Q: The target is an addiction module antitoxin from Actinomycetes, or possibly one domain of it: MSSTYRTVFRPEAQAELRKAPRDMALRILVKLTERETDPLGYNTTALVSQPDRRRLRVGDYRVIYTIDEGELTVWVVRVGHRSTVYDT

The starting binder is this nanobody: QVQLVESGGGLVQAGGSLRLSCAASGSTSPILNMGWYRQAPGKQREVVATSNIYGKIKYADSVKGRFTISRDNDKNTVDLQMNNLKPEDTADYYCRATEFDLEELSVSYWGQGTQVTVSS

The two are predicted to dock like this:
């Protein structure tokens, strides 16, 4: 079953991605294209404290996102370095 | 804006081969992912194969070993070599490309599709 999702960034995540180095931003975006056909895919895990949120690992960066099955949307909530992305 | 043009579809006997081609034009930014999807009558569109800008390739389980995707990043083309075709491969085949965008971060485009019919 392979519905195709679209990726949408919340404003905070968009700003965070724009601050990342260009090569990392491109890597993150490429990995997000993989989630559009496999939103629960490899290298992602549900967050313990917020189980409706998932974490995608890209090098030292983490992408926090949610899945809206009704709108076929992957909502990107946060993008940040692993050392700081969980502080909020 | 990116425009995608597919070609190579047609009618073929089971066990035969076809090669689909897709060319992207009008791109001004890196194309992060390109791939082939298919949709049979009455079914949802499904991924067949993808190739990202870094060369990572993924296949649907149903086509592994029979289909080969290849991508040319300089020409922004993606081809799908389909061997040992089966009647269940009958579908409209669509090319998809995801382009980097400064405002939206990424934007996806679809081709108009090319029909593949595999007769038994």
């Amino acid at each position: 079953m392979s519905s195709t999702y679209r990726t949408v960034f919340r404003p905070e995540a968009q700003a965070e991605l724009r601050k990342a180095p260009r090569d990392m931003a491109l890597r993150i975006l490429v990995k997000l294209t993989e989630r559009e056909t496999d939103p629960l895919g490899y290298n992602t895990t549900a967050l313990v404290s917020q189980p409706d949120r998932r974490r995608l690992r890209v090098g030292d960066y983490r992408v926090i996102y949610t899945i809206d099955e009704g709108e076929l949307t992957v909502w990107v909530v946060r993008v940040g370095h692993r050392s700081t992305v969980y502080d909020t | 804006q990116v425009q995608l043009v597919e070609s190579g579809g047609g009618l073929v006997q089971a066990g035969g081969s076809l090669r689909l081609s897709c060319a992207a034009s009008g791109s001004t930014s890196p194309i992060l992912n390109m791939g082939w999807y298919r949709q049979a009558p009455g079914k949802q569109r499904e991924v067949v194969a993808t190739s990202n800008i870094y060369g990572k390739i993924k296949y649907a389980d149903s086509v592994k070993g029979r289909f080969t995707i290849s991508r040319d990043n300089d020409k922004n083309t993606v081809d799908l070599q389909m061997n040992n075709l089966k009647p269940e491969d009958t579908a409209d085949y669509y090319c998809r490309a995801t382009e980097f965008d400064l405002e939206e971060l990424s934007v996806s485009y679809w081709g108009q599709g090319t029909q593949v019919t595999v007769s038994s």

Where do they meet?

A: Mainly along the target's helical stretch from Leu26 to Thr37, with the binder's CDR3 loop also reaching target Phe9, Gln14, Leu17 and Arg18. Numbering is sequential along each chain, not an antibody scheme. All structures and outcomes here are computed predictions about the interface, not measurements.

Q: Binder Leu32 rests on target Leu29 and Val30, and binder Leu105 on target Phe9, Gln14, Leu17 and Leu29. What about Leu32 to Asp with Leu105 to Tyr?

A: The mutant ranks far worse, with no reliable binding pose. Burying a charge against nonpolar residues is a plausible cause, but either substitution could be responsible.

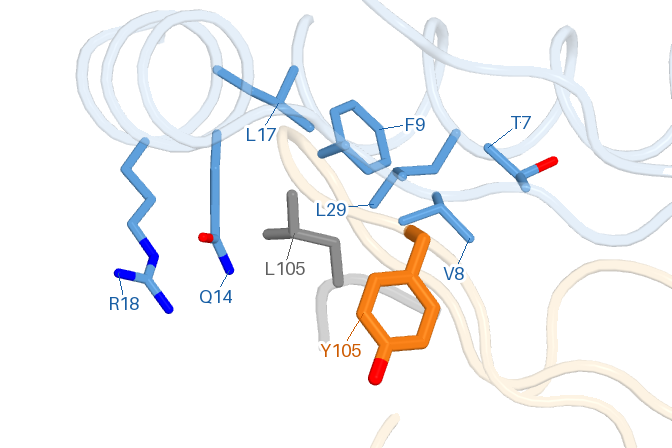
Leu105 to Tyr is overlaid on the earlier pose near target Phe9 and Leu17, with the old side chain gray, the new orange and target residues blue. Dashes in these pictures mark polar contacts in a single prediction; some don't hold up in repeat predictions, and the text doesn't count them.

Q: In CDR2, Tyr54 lies against target Arg27 and Val30. What does Tyr54 to Ile do?

A: It is predicted to weaken binding sharply, leaving the pose uncertain. A flat ring may suit this surface better than a branched chain.

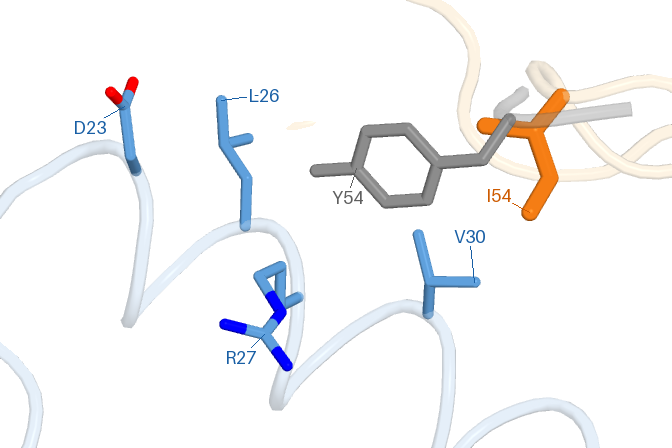
Tyr54 to Ile is shown beside target Arg27 and Val30.

Q: And Leu32 to Tyr with Asn33 to Arg? The leucine touches target Leu29 and Val30, and the asparagine hydrogen-bonds to target Thr33.

A: That ranks far worse, and no convincing complex emerges. Two larger side chains may crowd CDR1 against the helix.

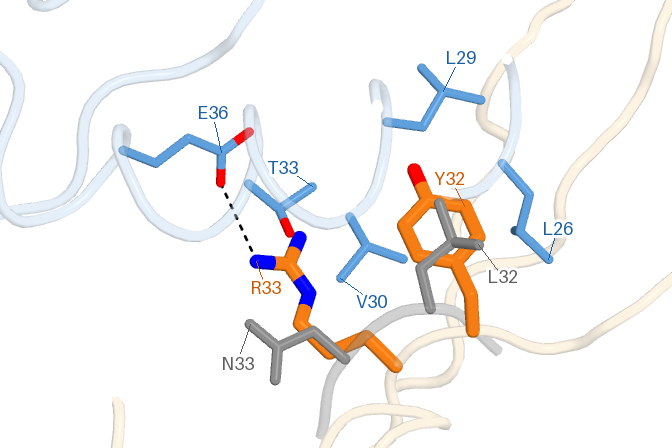
Leu32 to Tyr and Asn33 to Arg appear with target Leu29, Val30 and Thr33.

Q: What about Tyr54 to Phe, over target Arg27 and Val30, with Phe100 to Asp, which replaces a ring touching target Leu26 and Leu29?

A: Predicted binding is badly impaired, with no dependable pose. A carboxylate facing two leucines is the likelier culprit, though the pair doesn't isolate it.

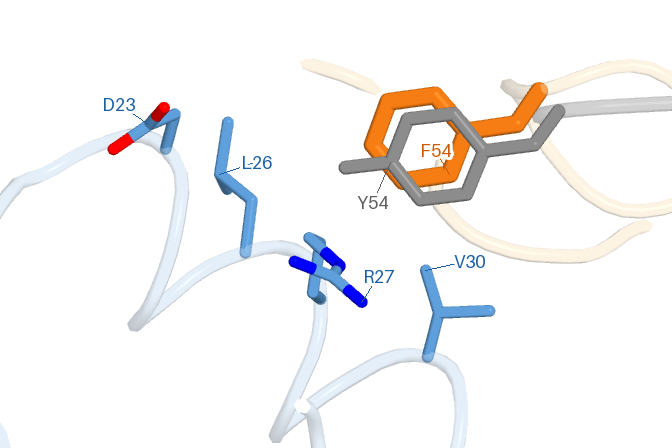
Tyr54 to Phe is shown near target Arg27 and Val30.

Q: Binder Thr98 touches target Thr33, and binder Leu105 sits in the patch around target Phe9. How does Thr98 to Ile with Leu105 to Phe fare?

A: It ranks far better and becomes the working design. Ile98 stays on target Thr33, while Phe105 keeps the leucine's partners and adds target Arg18. Binder Asn52 gains a hydrogen bond to target Glu34, though binder Glu103 loses its backbone hydrogen bonds. Fuller nonpolar packing probably helps, but neither substitution can be credited alone.

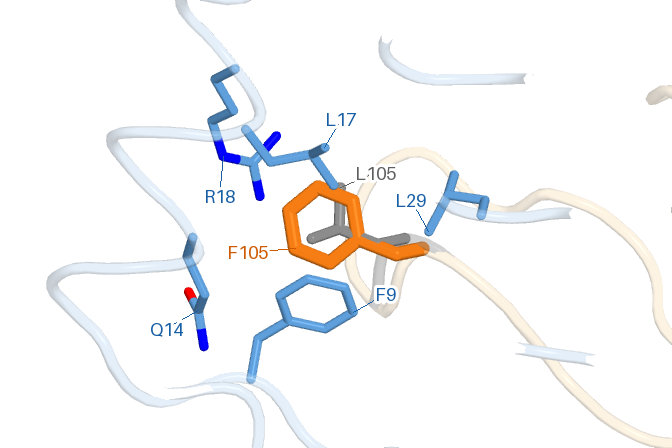
Leu105 to Phe appears among target Phe9, Gln14, Leu17, Arg18 and Leu29.

Q: Binder Arg96 forms a salt bridge with target Glu36. What if Arg96 to Ser accompanies Tyr54 to Val, over target Arg27 and Val30?

A: The mutant ranks far worse and cannot be placed reliably. Losing both bridge and ring may remove too much support.

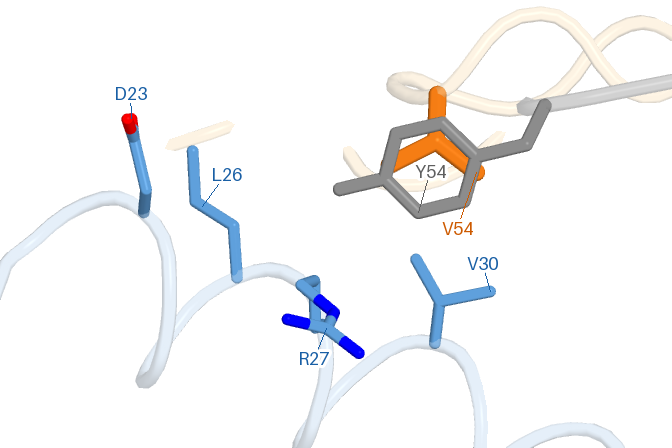
Tyr54 to Val is drawn with target Arg27 and Val30.

Q: Binder Asn52 touches target Val30 and hydrogen-bonds to target Glu34. What about Asn52 to Thr?

A: This is predicted to strengthen binding, and it joins the working design. Threonine gives up the hydrogen bond but packs against both residues, so close fit seems to matter more here.

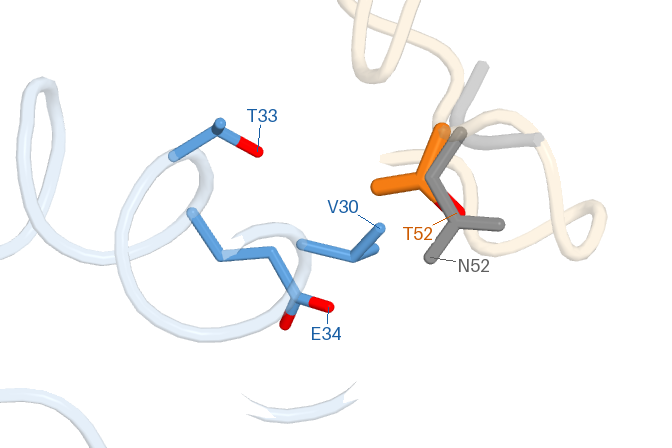
Asn52 to Thr is shown beside target Val30 and Glu34.

Q: And Tyr54 to Lys with Arg96 to Tyr, replacing the ring on target Arg27 and Val30 and the bridge to target Glu36?

A: Binding is predicted to weaken greatly, with no trustworthy pose. Tyrosine cannot form the salt bridge, and lysine may repel target Arg27.

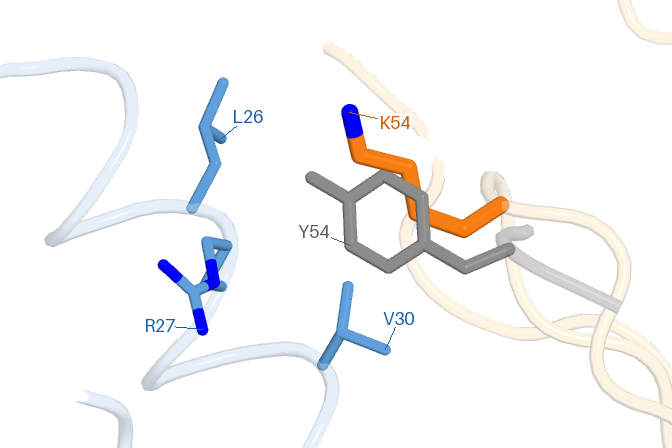
Tyr54 to Lys appears near target Arg27 and Val30.

Q: Binder Phe105 nestles among target Phe9, Gln14, Leu17, Arg18 and Leu29. What does Phe105 to Glu do?

A: It ranks worse. The pose shifts, and the glutamate instead forms a salt bridge with target Arg6 and touches target Val8. That apparently fails to repay leaving a largely nonpolar patch.

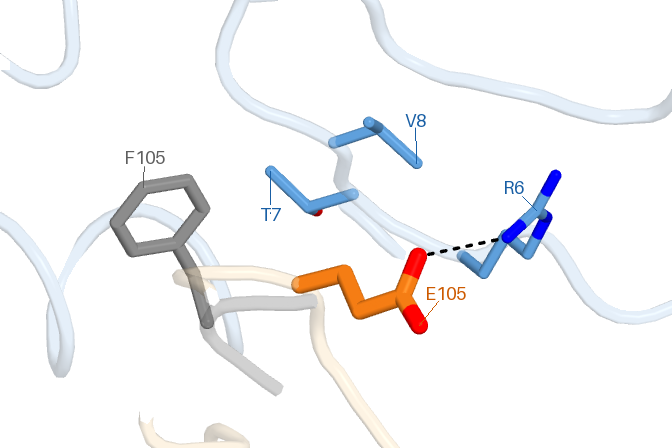
Phe105 to Glu is shown near target Arg6 and Val8, with the old binder overlaid on the new pose.

Q: What about Arg96 to Leu alone, at the bridge to target Glu36?

A: It is predicted to impair binding. Leucine finds no consistent partner, which suggests that arginine's reach and charge are useful.

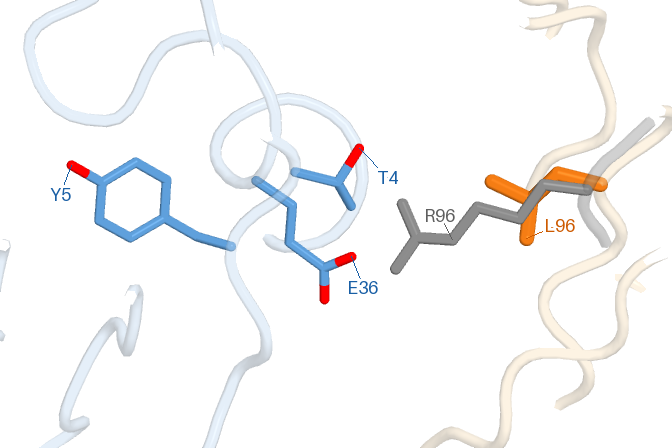
Arg96 to Leu is drawn with target Tyr5 and Glu36.

Q: Binder Leu32 now touches target Leu29, Val30 and Thr33, and binder Tyr54 still covers target Arg27 and Val30. How about Leu32 to Met with Tyr54 to Leu?

A: The pair ranks worse. Met32 trades target Thr33 for Leu26, Leu54 keeps the ring's partners, and binder Lys56 loses its salt bridge to target Glu34. Shape may matter as well as hydrophobicity.

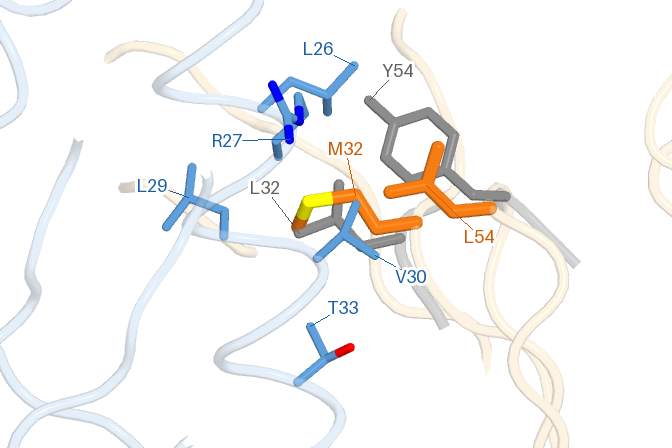
Leu32 to Met and Tyr54 to Leu appear with target Leu26, Arg27, Leu29 and Val30.

Q: Binder Lys56 pairs with target Glu34, while binder Ser106 only grazes target Glu36. What follows from Lys56 to Ser with Ser106 to Leu?

A: Predicted binding improves, and both enter the working design. Ser56 hydrogen-bonds to target Glu34, and Leu106 reaches target Thr7, Leu29 and Thr33. The added packing is a plausible reason, though the serine may contribute.

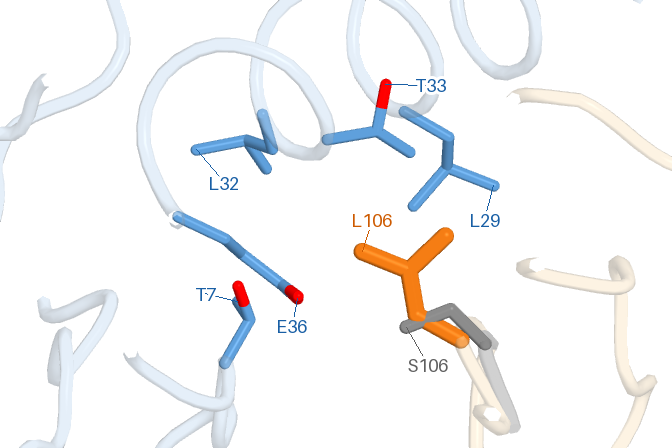
Ser106 to Leu is shown among target Thr7, Leu29 and Thr33.

Q: Binder Thr52 sits against target Val30 and Glu34, and binder Ser108 brushes target Glu36. What about Thr52 to Asn with Ser108 to Asp?

A: This ranks worse. Asn52 regains its hydrogen bond to target Glu34 as binder Ser56 loses its own, and Asp108 puts negative charge near target Glu36. Repulsion and undoing the threonine's fit may both cost something.

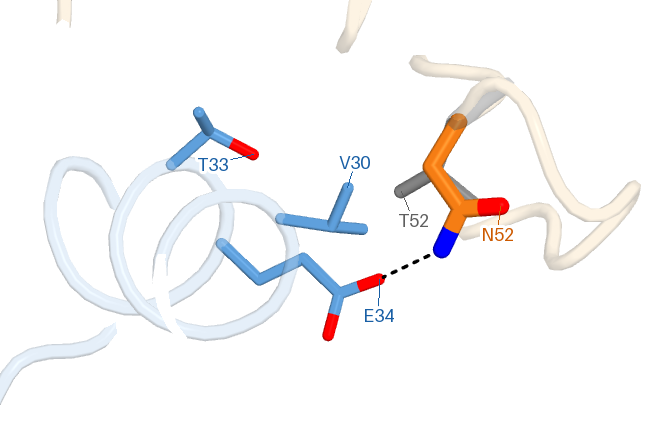
Thr52 to Asn is drawn beside target Val30 and Glu34.

Q: And Leu32 to Gly with Phe100 to Ser? Between them, the old residues cover target Leu26, Leu29 and Val30.

A: A large weakening of binding is predicted, with no settled pose. Such small replacements probably leave the helix's nonpolar face uncovered.

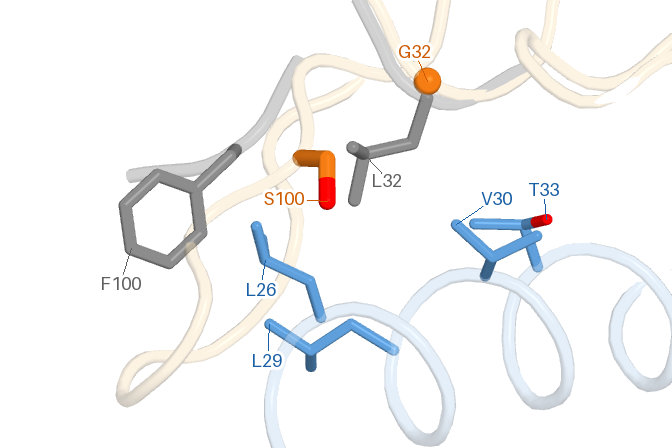
Phe100 to Ser and Leu32 to Gly are overlaid on the earlier pose near target Leu26, Leu29 and Val30.

Q: Binder Ser56 hydrogen-bonds to target Glu34, and binder Phe105 fills the patch around target Phe9. How does Ser56 to Lys with Phe105 to Gln fare?

A: It ranks worse. Lys56 restores the salt bridge but lies near the like-charged target Lys31. Gln105 touches target Phe9 and hydrogen-bonds to its backbone, yet loses the ring's other contacts, which may be the main cost.

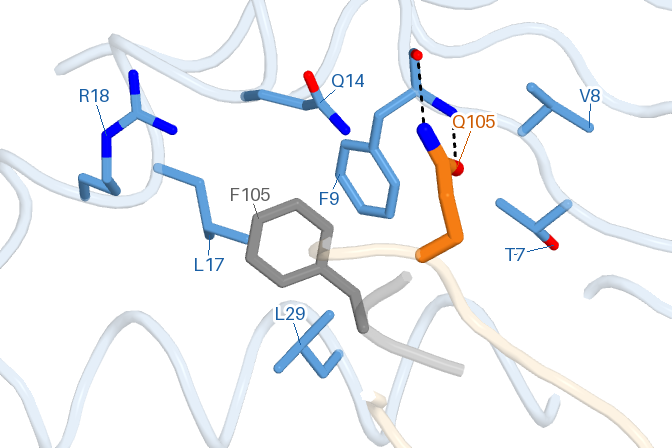
Phe105 to Gln appears with target Phe9, Leu17 and Leu29.

Q: What about Ser56 to Thr, at that hydrogen bond to target Glu34, with Phe100 to Tyr, on target Leu26 and Leu29?

A: The ranking is essentially unchanged, so the working design stays. Thr56 only skims target Glu34, and Tyr100 keeps target Leu29. Retaining a ring may be enough.

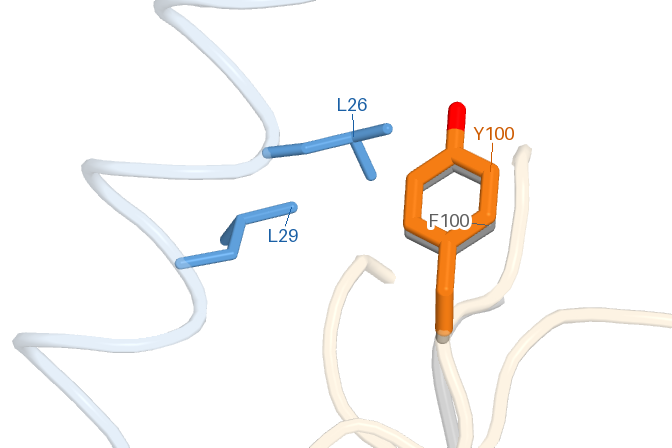
Phe100 to Tyr is shown beside target Leu26 and Leu29.

Q: Binder Leu102 makes a backbone hydrogen bond with target Arg18. What if Leu102 to Met comes with Tyr54 to Phe, over target Arg27 and Val30?

A: The mutant ranks about the same and isn't carried forward. Met102 keeps the backbone bond, and Phe54 keeps both partners while adding target Leu26. The tyrosine's hydroxyl looks dispensable, which points to Asp100 as the problem in the earlier Phe54 mutant.

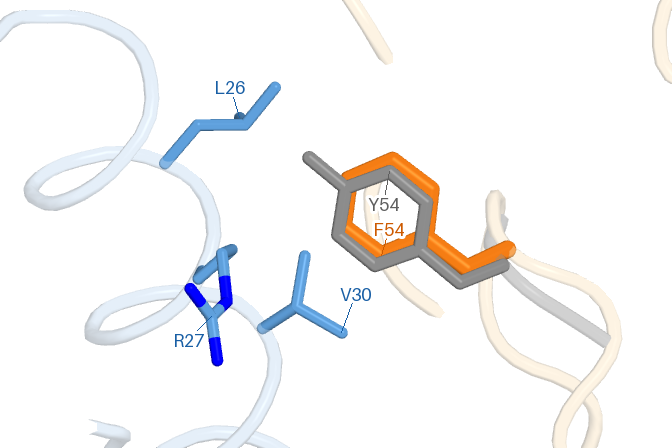
Tyr54 to Phe is drawn with target Leu26, Arg27 and Val30.

Q: And Tyr54 to Asn, at that same surface, with Ile98 to Glu, on target Thr33?

A: Together they are predicted to impair binding. Asn54 hardly reaches target Val30, while Glu98 keeps its contact but approaches target Glu36. Lost packing and charge repulsion could both contribute.

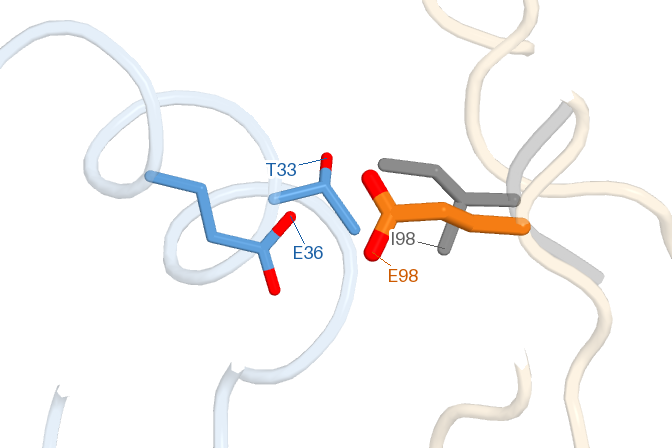
Ile98 to Glu appears beside target Thr33 and Glu36.

Q: How about Ile98 to Arg, again on target Thr33, with Phe105 to Leu, in the patch around target Phe9?

A: That ranks far worse. Arg98 gains a salt bridge to target Glu36, but Leu105 loses target Arg18 and Leu29. An extra charge pair seemingly cannot replace what isoleucine and phenylalanine provide together.

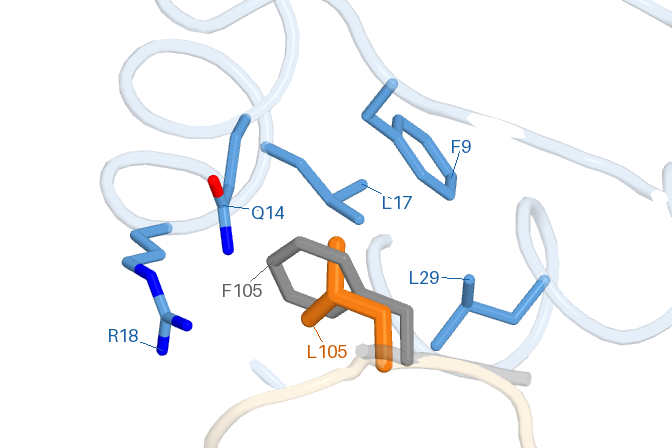
Phe105 to Leu is shown among target Phe9, Leu17, Arg18 and Leu29.

Q: Which design ranks best overall?

A: The one carrying Asn52 to Thr, Lys56 to Ser, Thr98 to Ile, Leu105 to Phe and Ser106 to Leu. It ranks far better than the start, and its interface is confidently predicted: QVQLVESGGGLVQAGGSLRLSCAASGSTSPILNMGWYRQAPGKQREVVATSTIYGSIKYADSVKGRFTISRDNDKNTVDLQMNNLKPEDTADYYCRAIEFDLEEFLVSYWGQGTQVTVSS

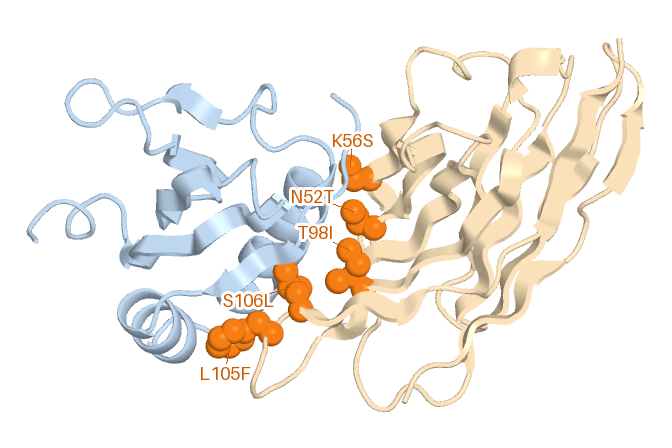
The whole complex shows the target in pale blue and the binder in pale orange, with substituted side chains as orange spheres.

Q: So what does this target want from a binder?

A: The predictions favor well-fitted nonpolar cover. On the binder, that means Phe105 in the patch around target Phe9 and Leu17, and Leu32, Ile98, Leu106 and aromatic rings at 54 and 100 along the helix from target Leu26 to Thr33. Around that core, they favor binder Arg96 paired with target Glu36, and the small binder residues Thr52 and Ser56 beside target Glu34. Several of these preferences rest on paired substitutions.

They disfavor losing the ring at binder position 54, putting small or strongly polar residues at 32, 100 or 105, and placing acidic residues near target Glu36. In these models, a new salt bridge or hydrogen bond does not make up for lost packing in the core.